# Shaping a nanobody against an SCP2 sterol-binding domain

How does a binder grip a surface where exposed backbone, flexible polar side chains and hydrocarbon lie side by side? Polar groups give up water reluctantly unless offered another partner, while nonpolar patches need a matching shape. That was the problem posed by this site on an SCP2 sterol-binding domain-containing protein from Bacillaceae. No experiments informed this work; all structures and binding effects were computational predictions.

Target sequence: MFIVTECMELSLFLNEFNNRFVQNSHLNLLLPNQAIIVNFESNKEKVQVVLTARGLELSNRQQSPADISLGAEPQQFYELLSGKEKLQKLISRQSIICQGKFRYILLLESLFALNIKGEGEEKNA

Starting nanobody: EVQLVESGGGLVQAGESLRLSCAASGSTSNLKGPGWYRQPPGKQREGVAAIISEGINDYAESVKGRFAISKANAKNTVYLQMNSLRPEDTAVYYCKVSRGMRFYWGQGTQVTVSS

Numbering is sequential along each chain, rather than by an antibody scheme.

The nanobody's CDR3 initially laid Met101 across the target's strands and Phe103 along the target's Gln94 to Ile97. Binder residues Ile51 and Lys96 hydrogen-bonded to target Gln94, and framework Trp105 to target Glu73. At each step, a script made substitutions in the best binder so far, the baseline.

## Ile52Gln, Ser98Thr, Gly100Pro and Arg102Tyr

This combination was predicted to be strongly deleterious. Ile52 in CDR2 had rested against target Gln94, and the three CDR3 residues on or near target Ile97. No reliable pose emerged. Proline may have restricted the loop, but its effect was not isolated.

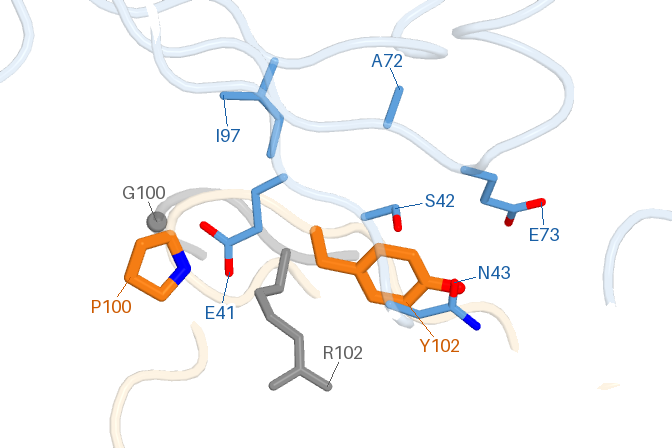
Arg102Tyr and Gly100Pro near target Glu41, Asn43 and Ile97, with old side chains gray, new ones orange and target residues blue. Throughout, dashed lines are the polar contacts of just the one model drawn; the discussion ignores those that don't recur across predictions.

## Ile52Lys

Ile52Lys was predicted to be beneficial and became the baseline. Where isoleucine had leaned on target Gln94, lysine hydrogen-bonded to the backbone of target Ser92. A long side chain ending in a donor plausibly suited this polar edge better.

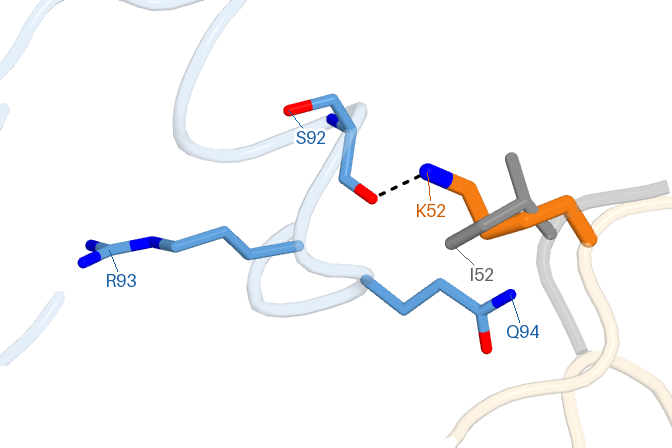
Ile52Lys beside target Ser92, Arg93 and Gln94.

## Gly33Gln

In CDR1, Gly33Gln was predicted to be neutral. Glutamine settled against target Gln94, which glycine had only grazed, but the added contact did not improve on the baseline.

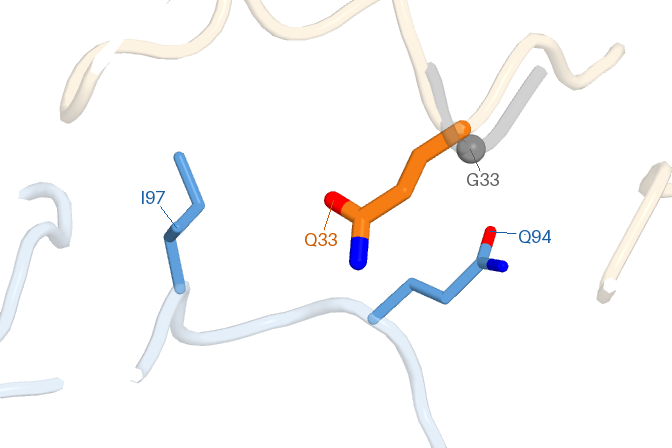
Gly33Gln with target Gln94 and Ile97.

## Pro34Glu

The neighbouring Pro34Glu was predicted to be harmless and was not kept. Both side chains merely brushed target Gln94, suggesting that little depended on this contact.

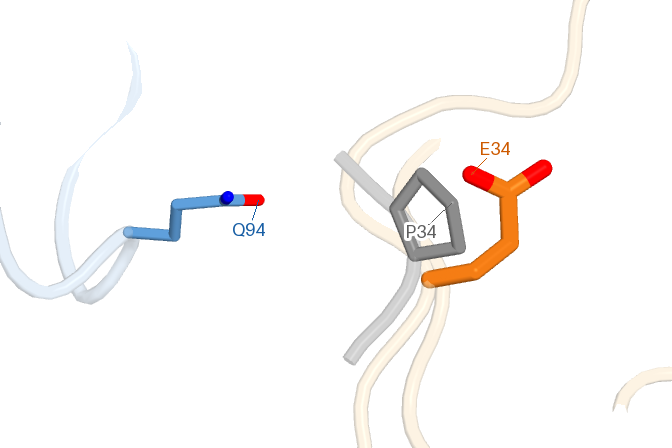
Pro34Glu near target Gln94.

## Pro34His, Gly100Leu, Met101Leu and Phe103Met

Together, these were predicted to be very harmful. Positions 34 and 100 stayed peripheral, but Leu101 lost target Leu70, and Met103 lost target Ala72 and Gln94. The Lys52 hydrogen bond also disappeared, as did a salt bridge between binder Arg102 and target Glu41. Reshaping CDR3 may have loosened the wider interface.

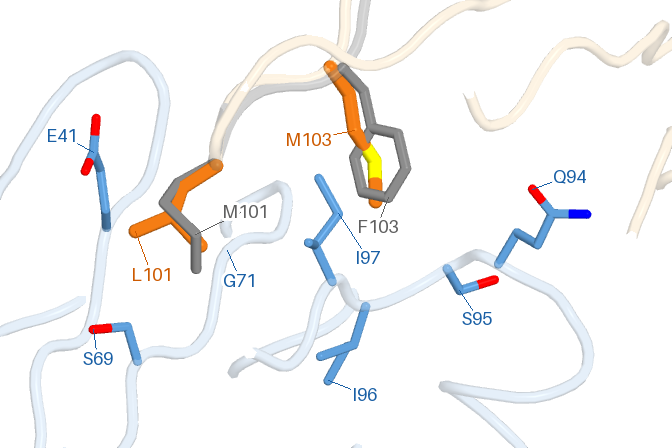
Met101Leu and Phe103Met facing target Glu41, Ser69, Gly71 and Gln94 to Ile97.

## Ser29Asp, Asn30Gly, Asp58Thr and Ser98Ala

The predicted effect of this step was neutral, so the baseline stood. Positions 29 and 30 in CDR1 and 58 in CDR2 made no lasting contact before or after, and Ala98 met target Ile97 as serine had.

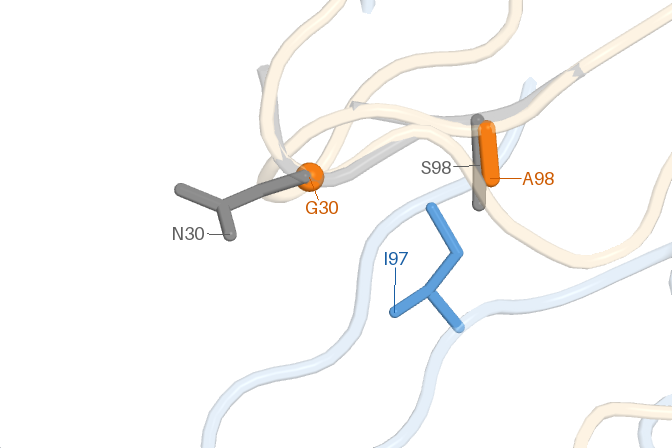
Ser98Ala and Asn30Gly, shown with target Ile97.

## Ser98Ala

Alone, Ser98Ala was again predicted to be neutral and was set aside. Contact with target Ile97 persisted, so the serine hydroxyl appeared dispensable.

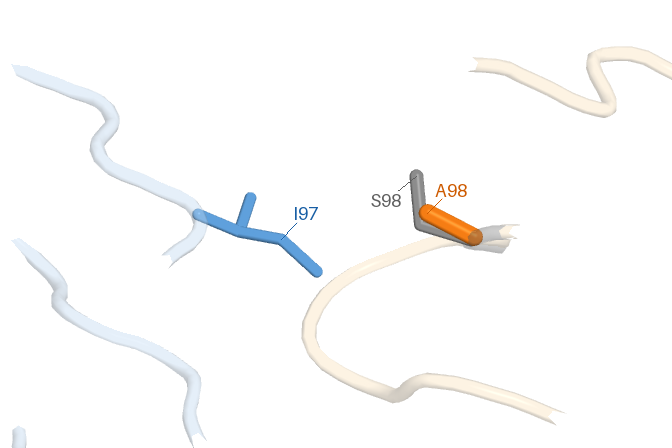
Ser98Ala beside target Ile97.

## Arg102Leu

Arg102Leu was predicted to be harmless, though no improvement. Leucine gave up the salt bridge to target Glu41 but lay against target Glu41, Ser42 and Asn43. Broader packing may have compensated for the lost charge pair. Arginine stayed.

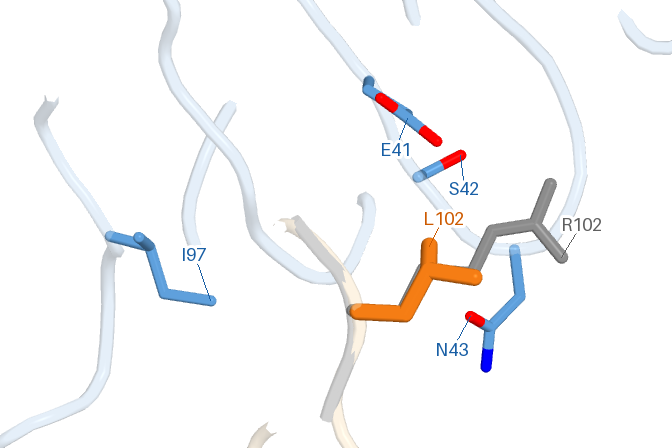
Arg102Leu among target Glu41, Ser42, Asn43 and Ile97.

## Lys52Ile, Ile56Gly, Ser98Ala and Arg99Glu

This set was predicted to be deleterious. Restoring isoleucine removed the hydrogen bond to target Ser92, leaving only glancing contacts. Binder positions 56 and 99 had no steady partners, and Ala98 still met target Ile97. Given the earlier single substitution, losing lysine was the likeliest cause.

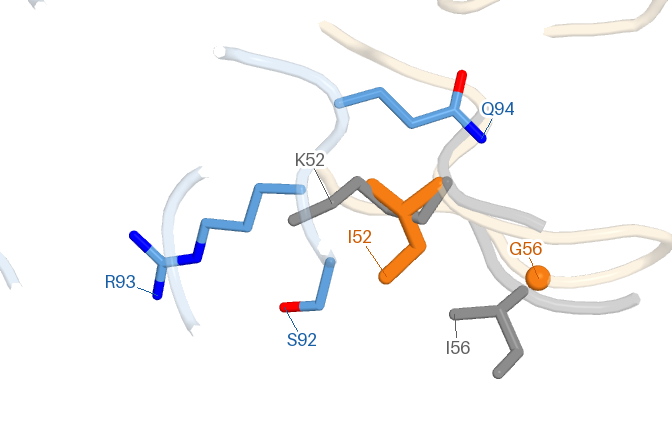
Lys52Ile and Ile56Gly with target Ser92, Arg93 and Gln94, the old binder laid onto the new pose.

## Ile51Arg, Lys52Arg, Asp58Glu and Phe103Trp

The prediction for these substitutions was strongly deleterious. Ile51 and Lys52 had hydrogen-bonded to target Gln94 and Ser92, while Phe103 had fitted against target Ala72 and Gln94 to Ile97. Larger side chains may have crowded these sites, but the variant could not be placed dependably enough to tell.

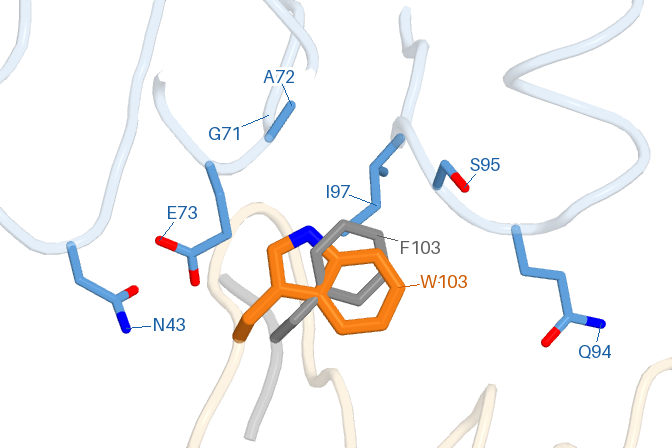
Phe103Trp near target Ala72, Glu73, Gln94, Ser95 and Ile97.

## Pro34Thr, Lys96His, Gly100Met and Met101Ser

This step was predicted to be very harmful. It replaced Lys96, a donor to the backbone of target Gln94, and shrank Met101, which had spanned target Glu41, Ser69 to Gly71, Ile97 and Gln99. Either loss could have mattered; no convincing complex remained to inspect.

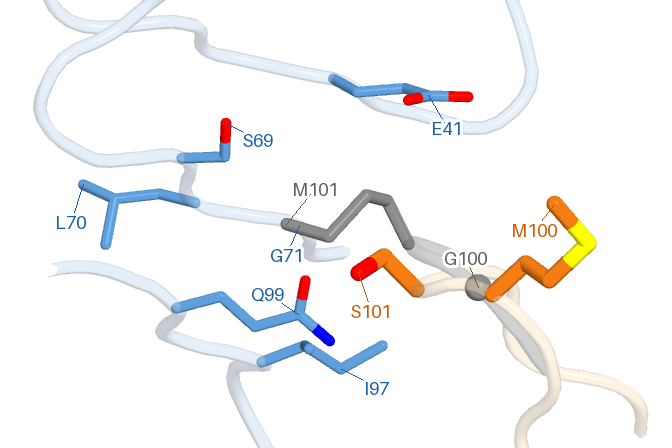
Met101Ser and Gly100Met laid onto the earlier pose, near target Glu41, Ser69 to Gly71, Ile97 and Gln99.

## Gly33Leu, Ala50Ile, Gly100Tyr and Met101Val

These substitutions were predicted to be severely deleterious, leaving the pose uncertain. Binder Gly33 and Ala50 had skimmed target Gln94, and Gly100 had skimmed target Ile97 and Gln99. All three gained bulk, while short, branched valine may have covered the strands less well than methionine.

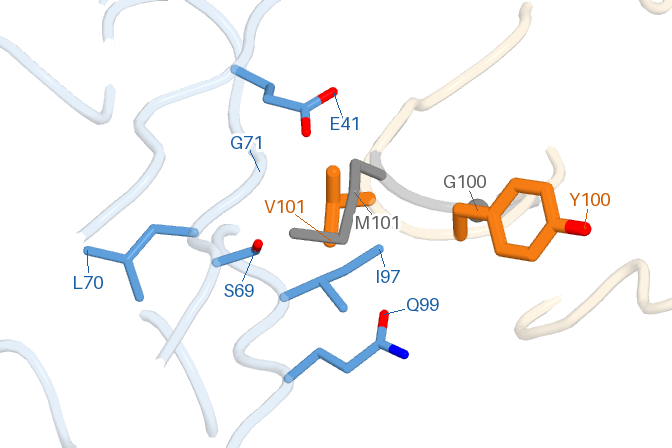
Met101Val and Gly100Tyr with target Ser69 to Gly71, Ile97 and Gln99.

## Gly33Leu, Glu54Asp, Ser98Ala and Met101Phe

This combination was predicted to be helpful, and all four substitutions entered the baseline. Leu33 pressed against target Gln94, Asp54 in CDR2 stayed clear of the target, and Ala98 touched target Ile97 only lightly. Phe101 kept methionine's partners except target Leu70. A flat ring could suit the surface around target Gly71, which lacks a side chain, but no substitution could be credited alone.

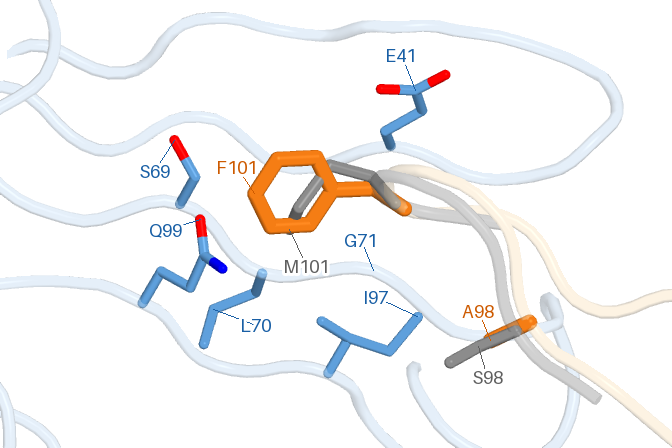
Met101Phe and Ser98Ala against target Glu41, Ser69 to Gly71, Ile97 and Gln99.

## Lys52Leu

Lys52Leu was predicted to be harmful. In the new baseline, lysine only grazed target Gln94 and no longer bonded to target Ser92. Leucine made fuller contact with Gln94, and binder Ser53 gained a backbone hydrogen bond to it, so the contacts did not explain the setback. As with isoleucine, hydrocarbon may have suited this polar neighbourhood poorly.

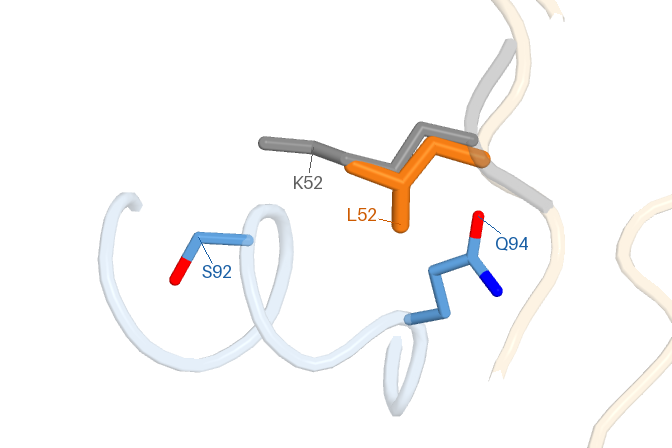
Lys52Leu beside target Ser92 and Gln94.

## Leu33Ala, Pro34Ile, Ile51Thr and Phe103Val

A strongly deleterious effect was predicted for this group, with no trustworthy pose. All four original residues had touched target Gln94, Pro34 and Ile51 only faintly. Shrinking Leu33 and Phe103 together may have removed too much packing around that loop.

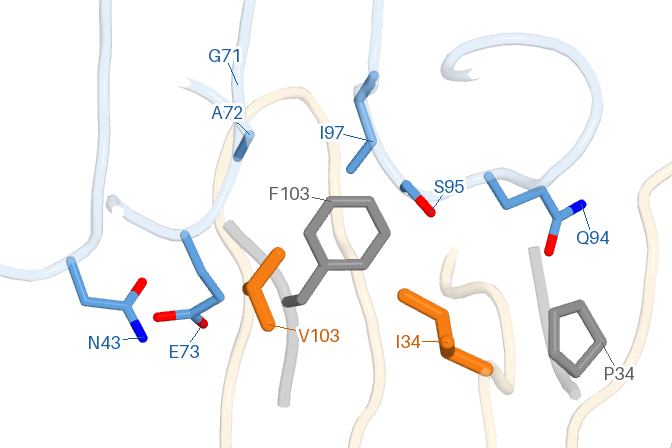
Phe103Val and Pro34Ile near target Ala72, Gln94, Ser95 and Ile97.

## Asn57Leu

In CDR2, Asn57Leu was predicted to be neutral and was not retained. Neither side chain engaged the target consistently, so the added hydrocarbon apparently had nothing to cover.

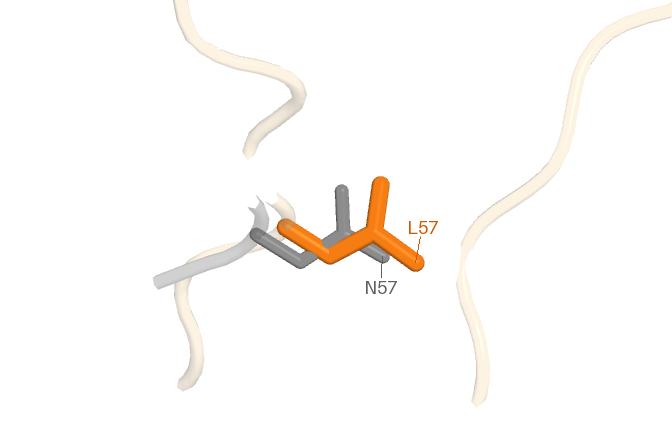
Asn57Leu, with no target residue close enough to draw.

## Lys32Arg, Leu33Phe, Asn57Leu and Arg99Gln

These were collectively predicted to be harmless, leaving the baseline unchanged. Arg32 touched target Ile97 less than lysine had, while Phe33 reached both Gln94 and Ile97. Binder positions 57 and 99 remained unengaged. Binder Ser53 gained a backbone hydrogen bond to target Gln94 and Phe103 reached target Glu73, but Lys96 lost its hydrogen bond. Gains and losses seemed to balance.

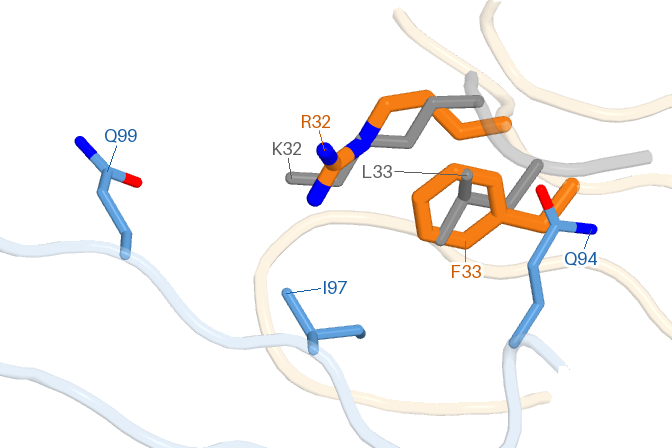
Leu33Phe and Lys32Arg with target Gln94, Ile97 and Gln99.

## Ala50Leu, Ser53Tyr, Arg102Ser and Phe103Arg

This step was predicted to be very harmful. It enlarged two CDR2 residues bordering target Gln94, removed the salt-bridging Arg102 and put a charge where Phe103 had met target Ile96 and Ile97. Burying that charge could have been costly, although the unresolved pose left the cause open.

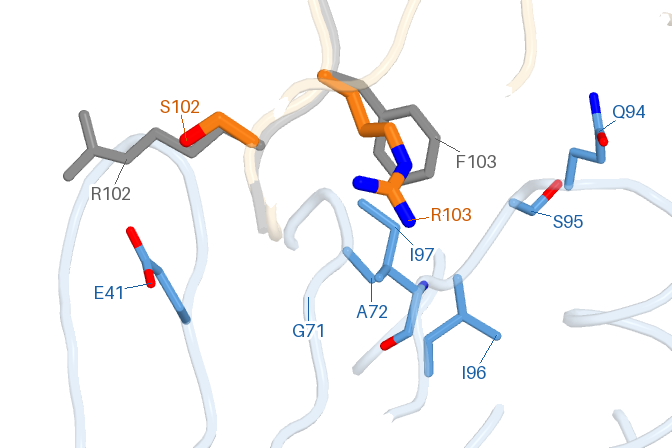
Phe103Arg and Arg102Ser laid onto the earlier pose, near target Glu41, Ala72 and Gln94 to Ile97.

## Arg102Ser

By itself, Arg102Ser was predicted to be deleterious. Arginine had packed against target Glu41 and Asn43 and formed the salt bridge, whereas serine only brushed target Asn43 and Ile97. Binder Phe103 also lost target Gln94, though Ser53 gained a backbone hydrogen bond there. Since leucine had been tolerated earlier, this position seemed to need substantial contact more than charge itself.

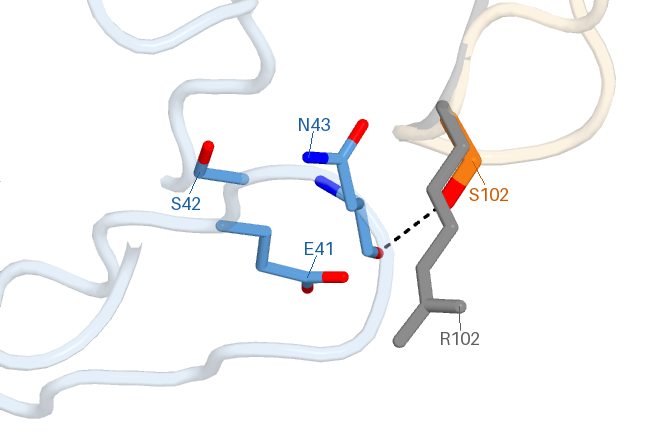
Arg102Ser beside target Glu41, Ser42 and Asn43.

## What this target wants from a binder

The best design carried Gly33Leu, Ile52Lys, Glu54Asp, Ser98Ala and Met101Phe. It was predicted to be far better than the start, with moderate confidence in its interface.

Final nanobody: EVQLVESGGGLVQAGESLRLSCAASGSTSNLKLPGWYRQPPGKQREGVAAIKSDGINDYAESVKGRFAISKANAKNTVYLQMNSLRPEDTAVYYCKVARGFRFYWGQGTQVTVSS

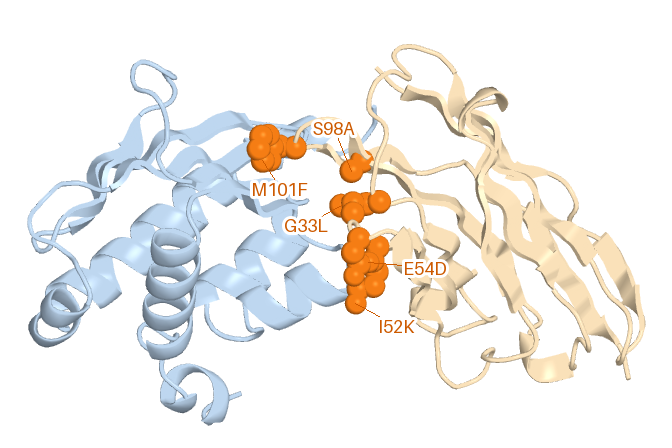
The final complex, with the target pale blue, the binder pale orange and side chains that differ from the start as orange spheres.

The predictions favored a broad CDR3 contact surface: a large nonpolar side chain at 101 over the target's strands, phenylalanine at 103 along target Gln94 to Ile97, and arginine or leucine at 102 against target Glu41. Around that core, binder Lys32 met target Ile97, Leu33 and Lys96 engaged target Gln94, and the untested Trp105 hydrogen-bonded to target Glu73. At binder position 52, lysine was preferred, while 98 accepted serine or alanine.

The clearest things to avoid were isoleucine or leucine at 52 and serine at 102. Every step that replaced Gly100 or Phe103, or made 101 smaller or branched, was also predicted to be strongly harmful, though always alongside other substitutions. Extra contact alone was no guarantee: the predictions favored preserving the CDR3 packing while meeting the target's polar edge with a polar partner.